Student: The target is a HicB family toxin-antitoxin protein from Actinomycetes, or one domain of it: MKTYQVTVTREGNWWMVHIPEIDGLTQARRLGEAPLMAREYIAASVGADLEDVEVDLRIDAVGEVTGIAGRLKAIEEQRARAKELVDRAAAEASSLAKELAEEIPLRDVGAVLGVSYQRVHQLVHS

The starting design is an 84-residue minibinder: EKVSDEEWREFEEIMKALEKKFPNFRAYLKNVRKLFRKIRKRISARFFRKVIRRFRKLLESEDYSEDALRAEMAAIVREARRAR

Co-folded model of the target and the binder:
């Protein structure tokens, strides 16, 4: 089992599929087909079985849109940061809900927190 | 049965003519030639004569679109995997 680095570019109505390690170039009509097309090309070129060929496909440019891999990484990092903030807020809400539940009924905890009874139940049991 | 030098020369002539007929696909066609040069000793002469016929059909046809040309070339490469 070997993994090949593969990059794709857009050319007309087709995706050009580049395989630098073997100086290969093939094509796909639809982007979703590019991994299979690359694996088929590699298997033919090196004489391997298709099932022994894997690809790691990257898209860095589509027409005038460049730096796509880096931009996607930055987007993913922002989503991870947002998730961290959401998780911290949920932990603080859970802590507050648990403290209130020691003093008042759960239905009243919801009124204090401005959330549904179902949400209070989730927060107290997290 | 191995690919003869005569069959190889015929293939190269057809591929060079295709590069002239379809200049926008020149890089791709050169890569196909390179692939077949690399696998020449691993494929049968019978399969290679089929490849020659298919590329000659593309060269002689006046009604192939760019999409049809790319589709045919992709199919030939896929079949080369199976001709081991």
């Amino acid at each position: 089992m070997k993994t090949y680095q593969v990059t794709v570019t857009r050319e007309g109505n087709w995706w050009m599929v580049h395989i630098p390690e073997i100086d290969g170039l093939t094509q796909a009509r639809r982007l979703g087909e590019a991994p299979l097309m690359a694996r088929e090309y590699i298997a033919a070129s090196v004489g391997a079985d298709l099932e022994d060929v894997e690809v790691d496909l990257r898209i860095d440019a589509v027409g005038e849109v460049t730096g796509i891999a880096g931009r996607l990484k930055a987007i993913e990092e922002q989503r991870a940061r947002a998730k961290e903030l959401v998780d911290r807020a949920a932990a603080e809400a859970s802590s507050l809900a648990k403290e209130l539940a020691e003093e008042i009924p759960l239905r009243d905890v919801g009124a204090v927190l401005g959330v549904s009874y179902q949400r209070v139940h989730q927060l107290v049991h997290s | 049965e191995k690919v003869s030098d005569e069959e190889w020369r015929e293939f190269e002539e057809i591929m060079k003519a295709l590069e002239k007929k379809f200049p926008n696909f020149r890089a791709y066609l050169k890569n196909v030639r390179k692939l077949f040069r690399k696998i020449r000793k691993r494929i049968s002469a019978r399969f290679f004569r089929k490849v020659i016929r298919r590329f000659r059909k593309l060269l002689e046809s006046e009604d192939y679109s760019e999409d049809a040309l790319r589709a045919e070339m992709a199919a030939i490469v896929r079949e080369a995997r199976r001709a081991r």

Where do they meet?

Tutor: Binder helices 2 and 4 lie against the target's strands, around Trp14 and Asp23 to Gln27, and its helix from Met37 to Val46. All structures and binding effects here are computed, not measured. Each step mutates the parent sequence, the best binder so far.

Student: In helix 2, Asn31 hydrogen-bonds to target Tyr41 and the backbone of Asp23 and Leu25. Lys34 pairs with target Asp23, and Lys38 bonds to target Ser45. Is Asn31Gln/Lys34Ser/Lys38Arg harmful or helpful?

Tutor: Harmful, by prediction, with no reliable binding pose. Three polar contacts are disturbed together, so none can be singled out.

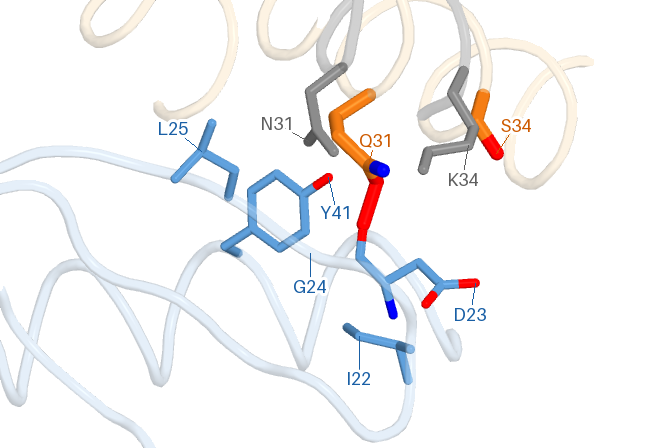
Asn31Gln and Lys34Ser near target Asp23, Leu25 and Tyr41, with old side chains gray, new ones orange and target residues blue. Here and below, any dashes link polar atoms that lie close in one sampled model; the text follows the consensus of the predictions, so the two can differ.

Student: Tyr28 lies against target Leu25 to Gln27, while Arg78 and Arg84 form salt bridges with target Glu40 and Asp49. Verdict on Tyr28Phe/Arg78Asn/Arg84Glu?

Tutor: Predicted to be detrimental, leaving the placement uncertain. Losing two positive charges and adding a negative one probably suits this acidic surface poorly, though the missing hydroxyl could also matter.

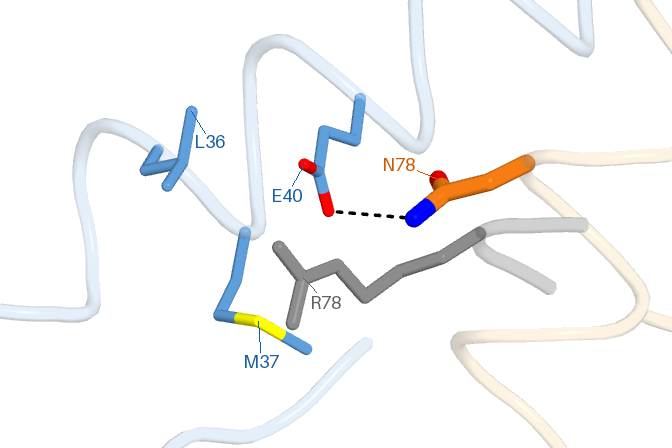
Arg78Asn beside target Met37 and Glu40.

Student: Val77, in helix 4, rests on target Tyr41. Does Val77Leu strengthen or weaken the complex?

Tutor: Neither, in the model. Leucine only grazes target Ala44, so its extra carbon apparently adds no useful packing. The parent stays.

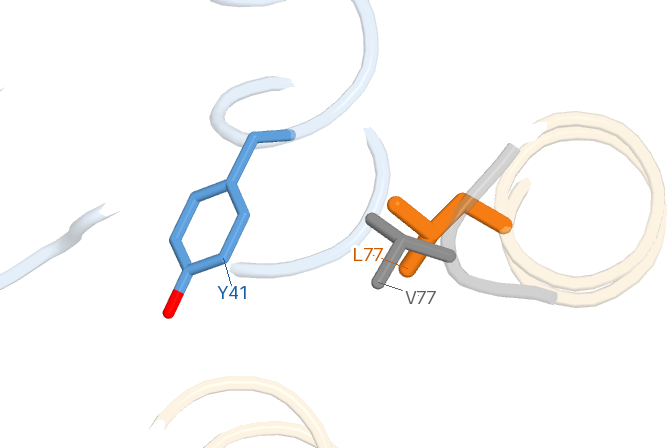
Val77Leu beside target Tyr41.

Student: Would Asn31Tyr, replacing that link to the target's backbone and Tyr41, make a stronger or weaker candidate?

Tutor: Weaker, the prediction suggests, with no dependable pose. A ring is probably too bulky so close to the target's strand.

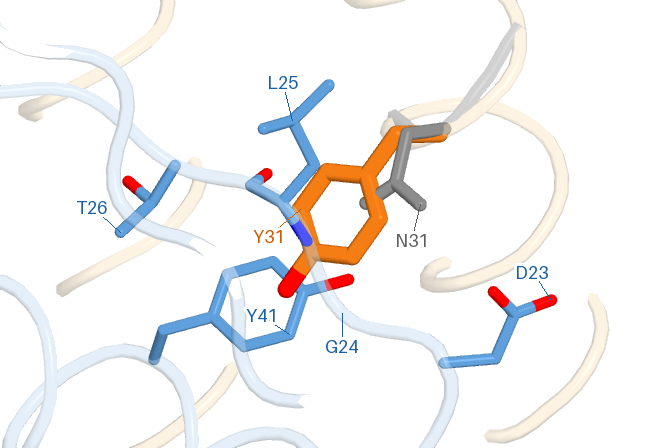
Asn31Tyr laid onto the parent's pose, near target Leu25 and Tyr41.

Student: Ala27 brushes target Leu25, and Lys34 and Arg78 pair with target Asp23 and Glu40. Does Ala27Met/Lys34His/Arg78His make the binder less effective?

Tutor: Yes, less effective as modelled, and its position is unresolved. Histidine is shorter and mostly uncharged, so both salt bridges may suffer; methionine's part is unknown.

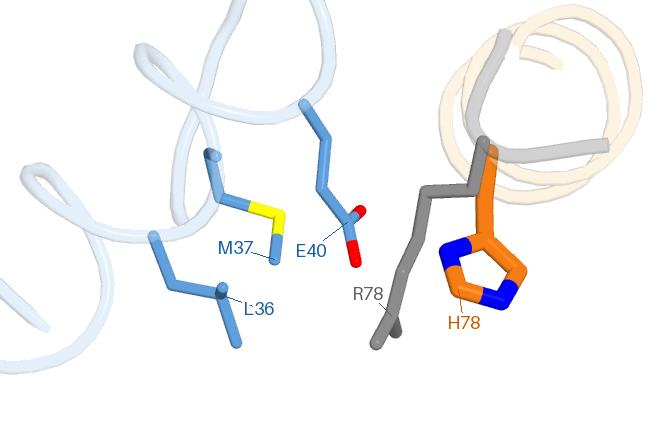
Arg78His near target Met37 and Glu40.

Student: Is binding enhanced by Lys34Ile alone, at the bridge to target Asp23?

Tutor: No, predicted binding is diminished, and no convincing pose emerges. Isoleucine cannot pair with a carboxylate. Serine and histidine here also belonged to poorer variants, suggesting that the charge matters.

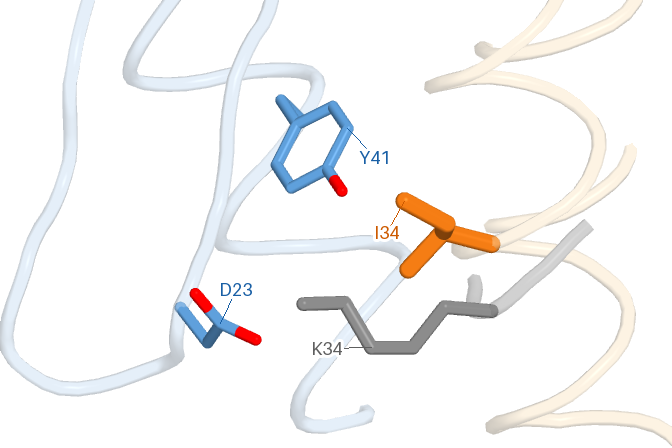
Lys34Ile near target Asp23 and Tyr41.

Student: Back to Val77, on target Tyr41. Is Val77Ile harmful or helpful?

Tutor: Computed to be helpful, and it becomes the parent. Isoleucine still meets Tyr41. Unlike leucine, it keeps valine's branch next to the backbone while adding a carbon, which may improve the fit.

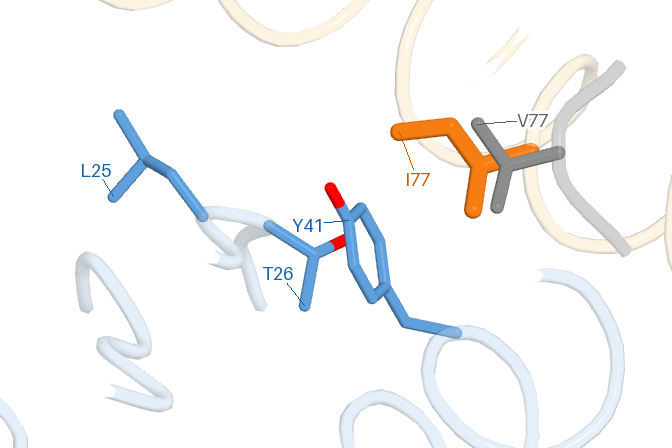
Val77Ile with target Leu25, Thr26 and Tyr41.

Student: Ile39 skims target Ala44 and Ser45, Arg42 bonds to their backbone, and Arg81 lies over target Glu40, Ala43, Ala44 and Leu50. Verdict on Ile39Phe/Arg42Asn/Arg81Ser?

Tutor: Detrimental, in the prediction. Phe39 and Ser81 touch only Ala44, Asn42 has no lasting partner, and Ile77 leaves target Tyr41. The shorter replacements for arginine probably lack the reach to hold this helix.

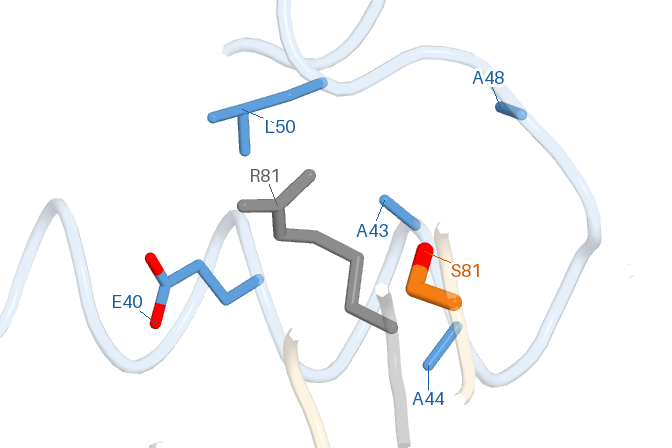
Arg81Ser near target Glu40, Ala43, Ala44 and Leu50.

Student: Asn31 still bonds to the target's strand and Tyr41. Does Asn31Val strengthen or weaken the complex?

Tutor: It greatly weakens the predicted complex, leaving no trustworthy pose. Valine is compact but its side chain cannot hydrogen-bond, so small size alone seems insufficient.

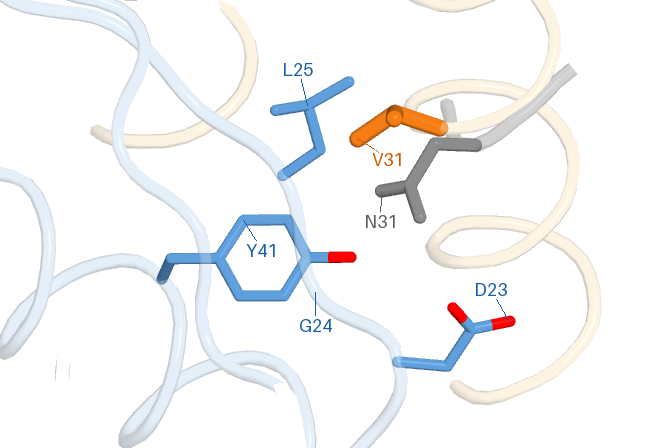
Asn31Val laid onto the parent's pose, near target Asp23, Leu25 and Tyr41.

Student: Ala27 and Ala80 lightly touch target Leu25 and Ala44, and Ile77 sits on target Tyr41. Would Ala27Pro/Ile77Arg/Ala80Phe be stronger or weaker?

Tutor: Much weaker, it seems from the model, which cannot place it reliably. Proline may distort helix 2, arginine puts charge at a hydrophobic contact, and phenylalanine may crowd the target.

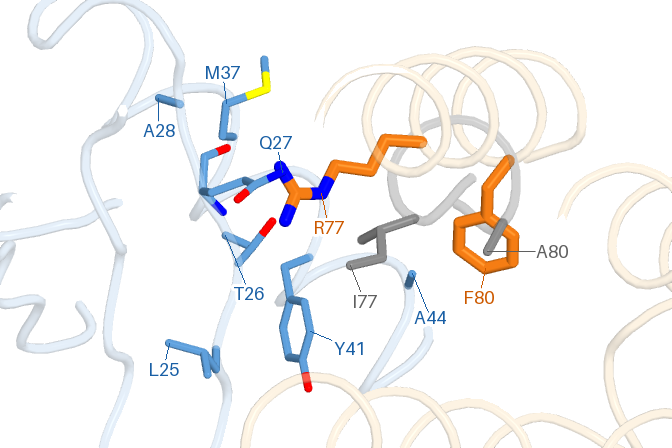
Ile77Arg and Ala80Phe laid onto the parent's pose, near target Met37, Tyr41 and Ala44.

Student: Asn31 has those same bonds, and Asp67 bonds to target Trp14 and pairs with target Arg29. Does Asn31Ser/Asp67Glu make the binder less effective?

Tutor: No, it is predicted to be more effective, and both mutations enter the parent. Ser31 bonds to target Tyr41 and the Leu25 backbone. Glu67 keeps the salt bridge and leans on Trp14, while binder Phe25 gains contact with target Gln27. Neither mutation is isolated, but a small polar residue at 31 fits the poorer results with glutamine, tyrosine and valine.

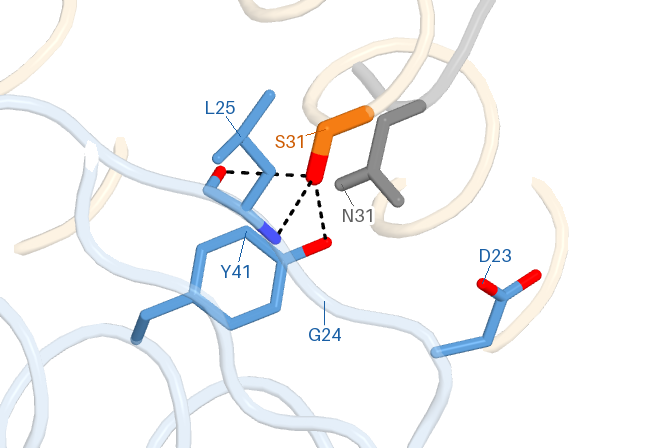
Asn31Ser near target Asp23, Leu25 and Tyr41.

Student: In the loops, Asn24 grazes target Gln27, Asp63 has no regular partner, and Arg84 now engages target Gly47 and Asp49. Is binding enhanced by Asn24Ile/Asp63Asn/Arg84Gln?

Tutor: Yes, predicted binding is enhanced, and all three carry forward. Ile24 settles on target Trp14, Gln84 bonds to the target's Ala44 backbone, and Asn63 stays free. Binder Ala27 and Tyr28 close onto target Leu25. Added hydrophobic contact may outweigh the salt bridges lost at 67 and 84.

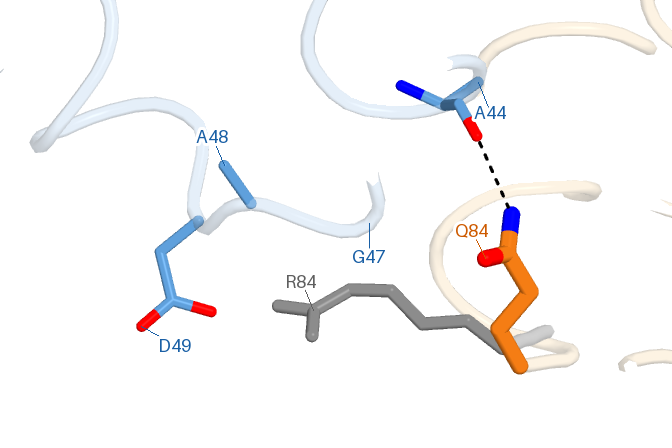
Arg84Gln near target Ala44, Gly47 and Asp49.

Student: In helix 4, Ala68 and Met73 make no consistent target contact. Arg81 now covers target Ala43 and Ala44, bonds to the Gly47 and Ala48 backbone, and pairs with Asp49. Is Ala68Asp/Met73Gln/Arg81Val harmful or helpful?

Tutor: Very harmful, as computed. Val81 keeps only Ala43 and Ala44, and the binder's packing at 24, 27 and 28 loosens. Losing arginine's polar network is a plausible cause, though Asp68 and Gln73, still without target partners, could unsettle the binder itself.

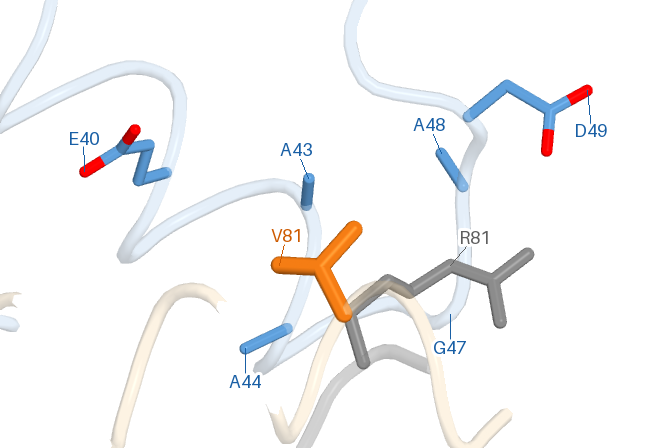
Arg81Val near target Ala43, Ala44, Gly47 and Asp49.

Student: Ala27 now rests on target Leu25. Verdict on Ala27Arg?

Tutor: Neutral in the prediction, so the parent stays. Arginine keeps Leu25 and adds a salt bridge to target Glu11. That pairing may only repay the cost of shedding water and restraining a flexible side chain.

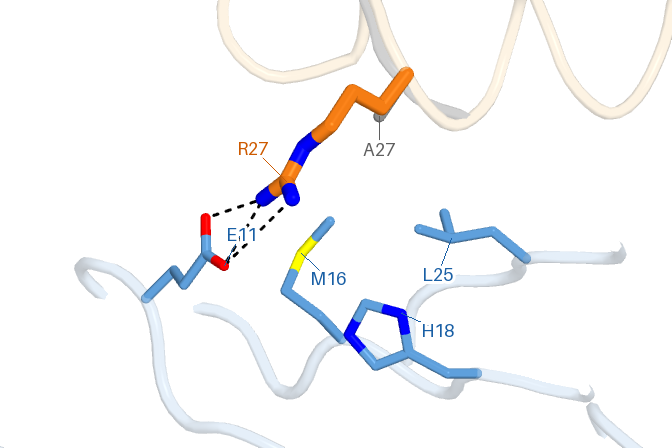
Ala27Arg near target Glu11, Met16 and Leu25.

Student: Arg70 lies against target Trp14, Gln27 and Met37. Met73 has no target partner, and Arg81 reaches the target's Gly47 to Asp49 loop. Does Arg70Ala/Met73Gln/Arg81Val make the binder less effective?

Tutor: Yes, far less effective by prediction. Ala70 loses Met37, Val81 loses the loop, and binder Ile24, Phe25 and Ala27 lose their packing. Both large drops involving Arg81Val also include Met73Gln, so the blame cannot be divided.

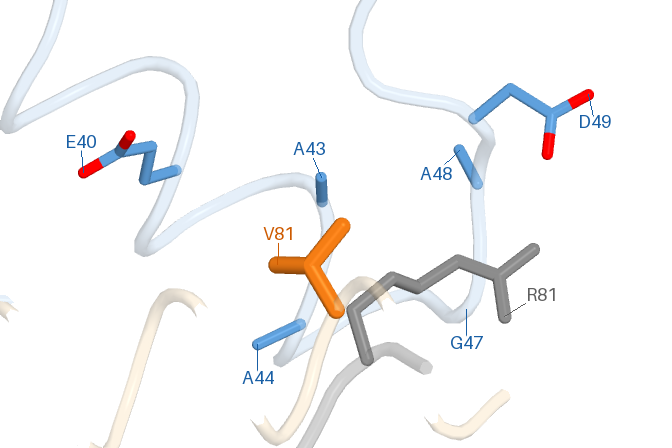
Arg81Val with target Glu40, Ala43, Ala44 and Asp49.

Student: With Ala27 on target Leu25 and Met73 off the interface, would Ala27Arg/Met73Gln be stronger or weaker?

Tutor: Weaker, it seems from the computation. Arg27 pairs with target Glu11 and touches Met16, but Tyr28 loses target Leu25 and its bond to Thr26, and Arg70 loses target Met37. Since Ala27Arg alone is neutral, Met73Gln is the likely cause. Gln73 has no steady target contact either, so methionine may support the binder's own packing.

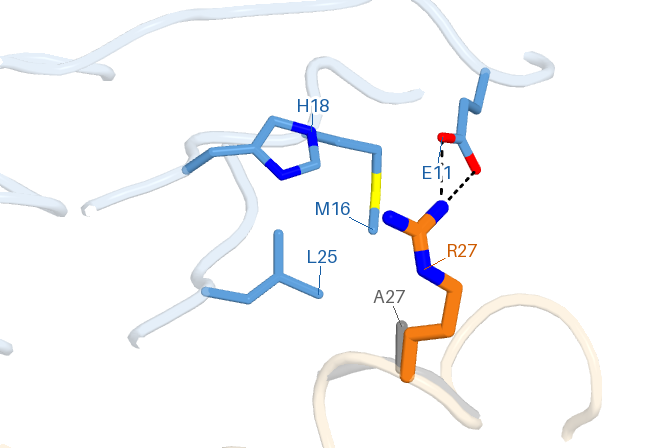
Ala27Arg with target Glu11, Met16, His18 and Leu25.

Student: Which design is best overall?

Tutor: The one carrying Asn24Ile/Asn31Ser/Asp63Asn/Asp67Glu/Val77Ile/Arg84Gln, predicted to be far better than the start, with a confidently modelled interface: EKVSDEEWREFEEIMKALEKKFPIFRAYLKSVRKLFRKIRKRISARFFRKVIRRFRKLLESENYSEEALRAEMAAIIREARRAQ

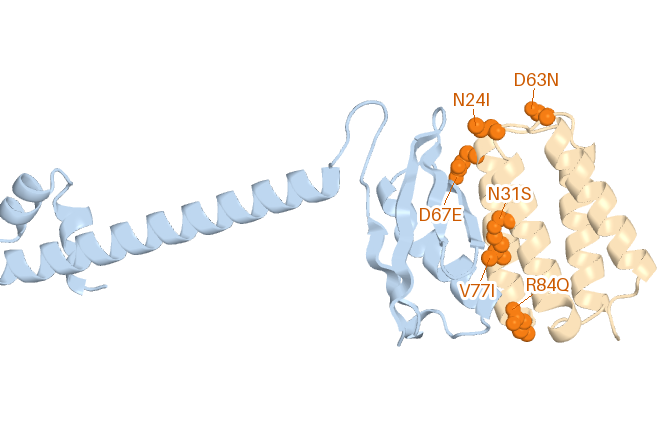
The final complex, with the target pale blue, the binder pale orange and side chains that differ from the start as orange spheres.

Student: What does this target want from a binder?

Tutor: The predictions favor a small hydrogen-bonding residue at binder position 31, facing target Leu25 and Tyr41, isoleucine at 77 against that tyrosine, and a positive charge at 34 for target Asp23. Around these, Ile24, Phe25, Tyr28 and Arg70 pack across the target's strands, and Leu35 meets its helix. Lys38, Arg42, Arg78 and Arg81 supply long polar side chains for that helix and the following loop, although each is changed only in combination.

The predictions argue against bulky or nonpolar residues at 31, removing the charge at 34, shortening the arginines at 42, 70, 78 and 81, and probably making Met73 polar. An extra salt bridge, as at 27, need not bring any predicted gain.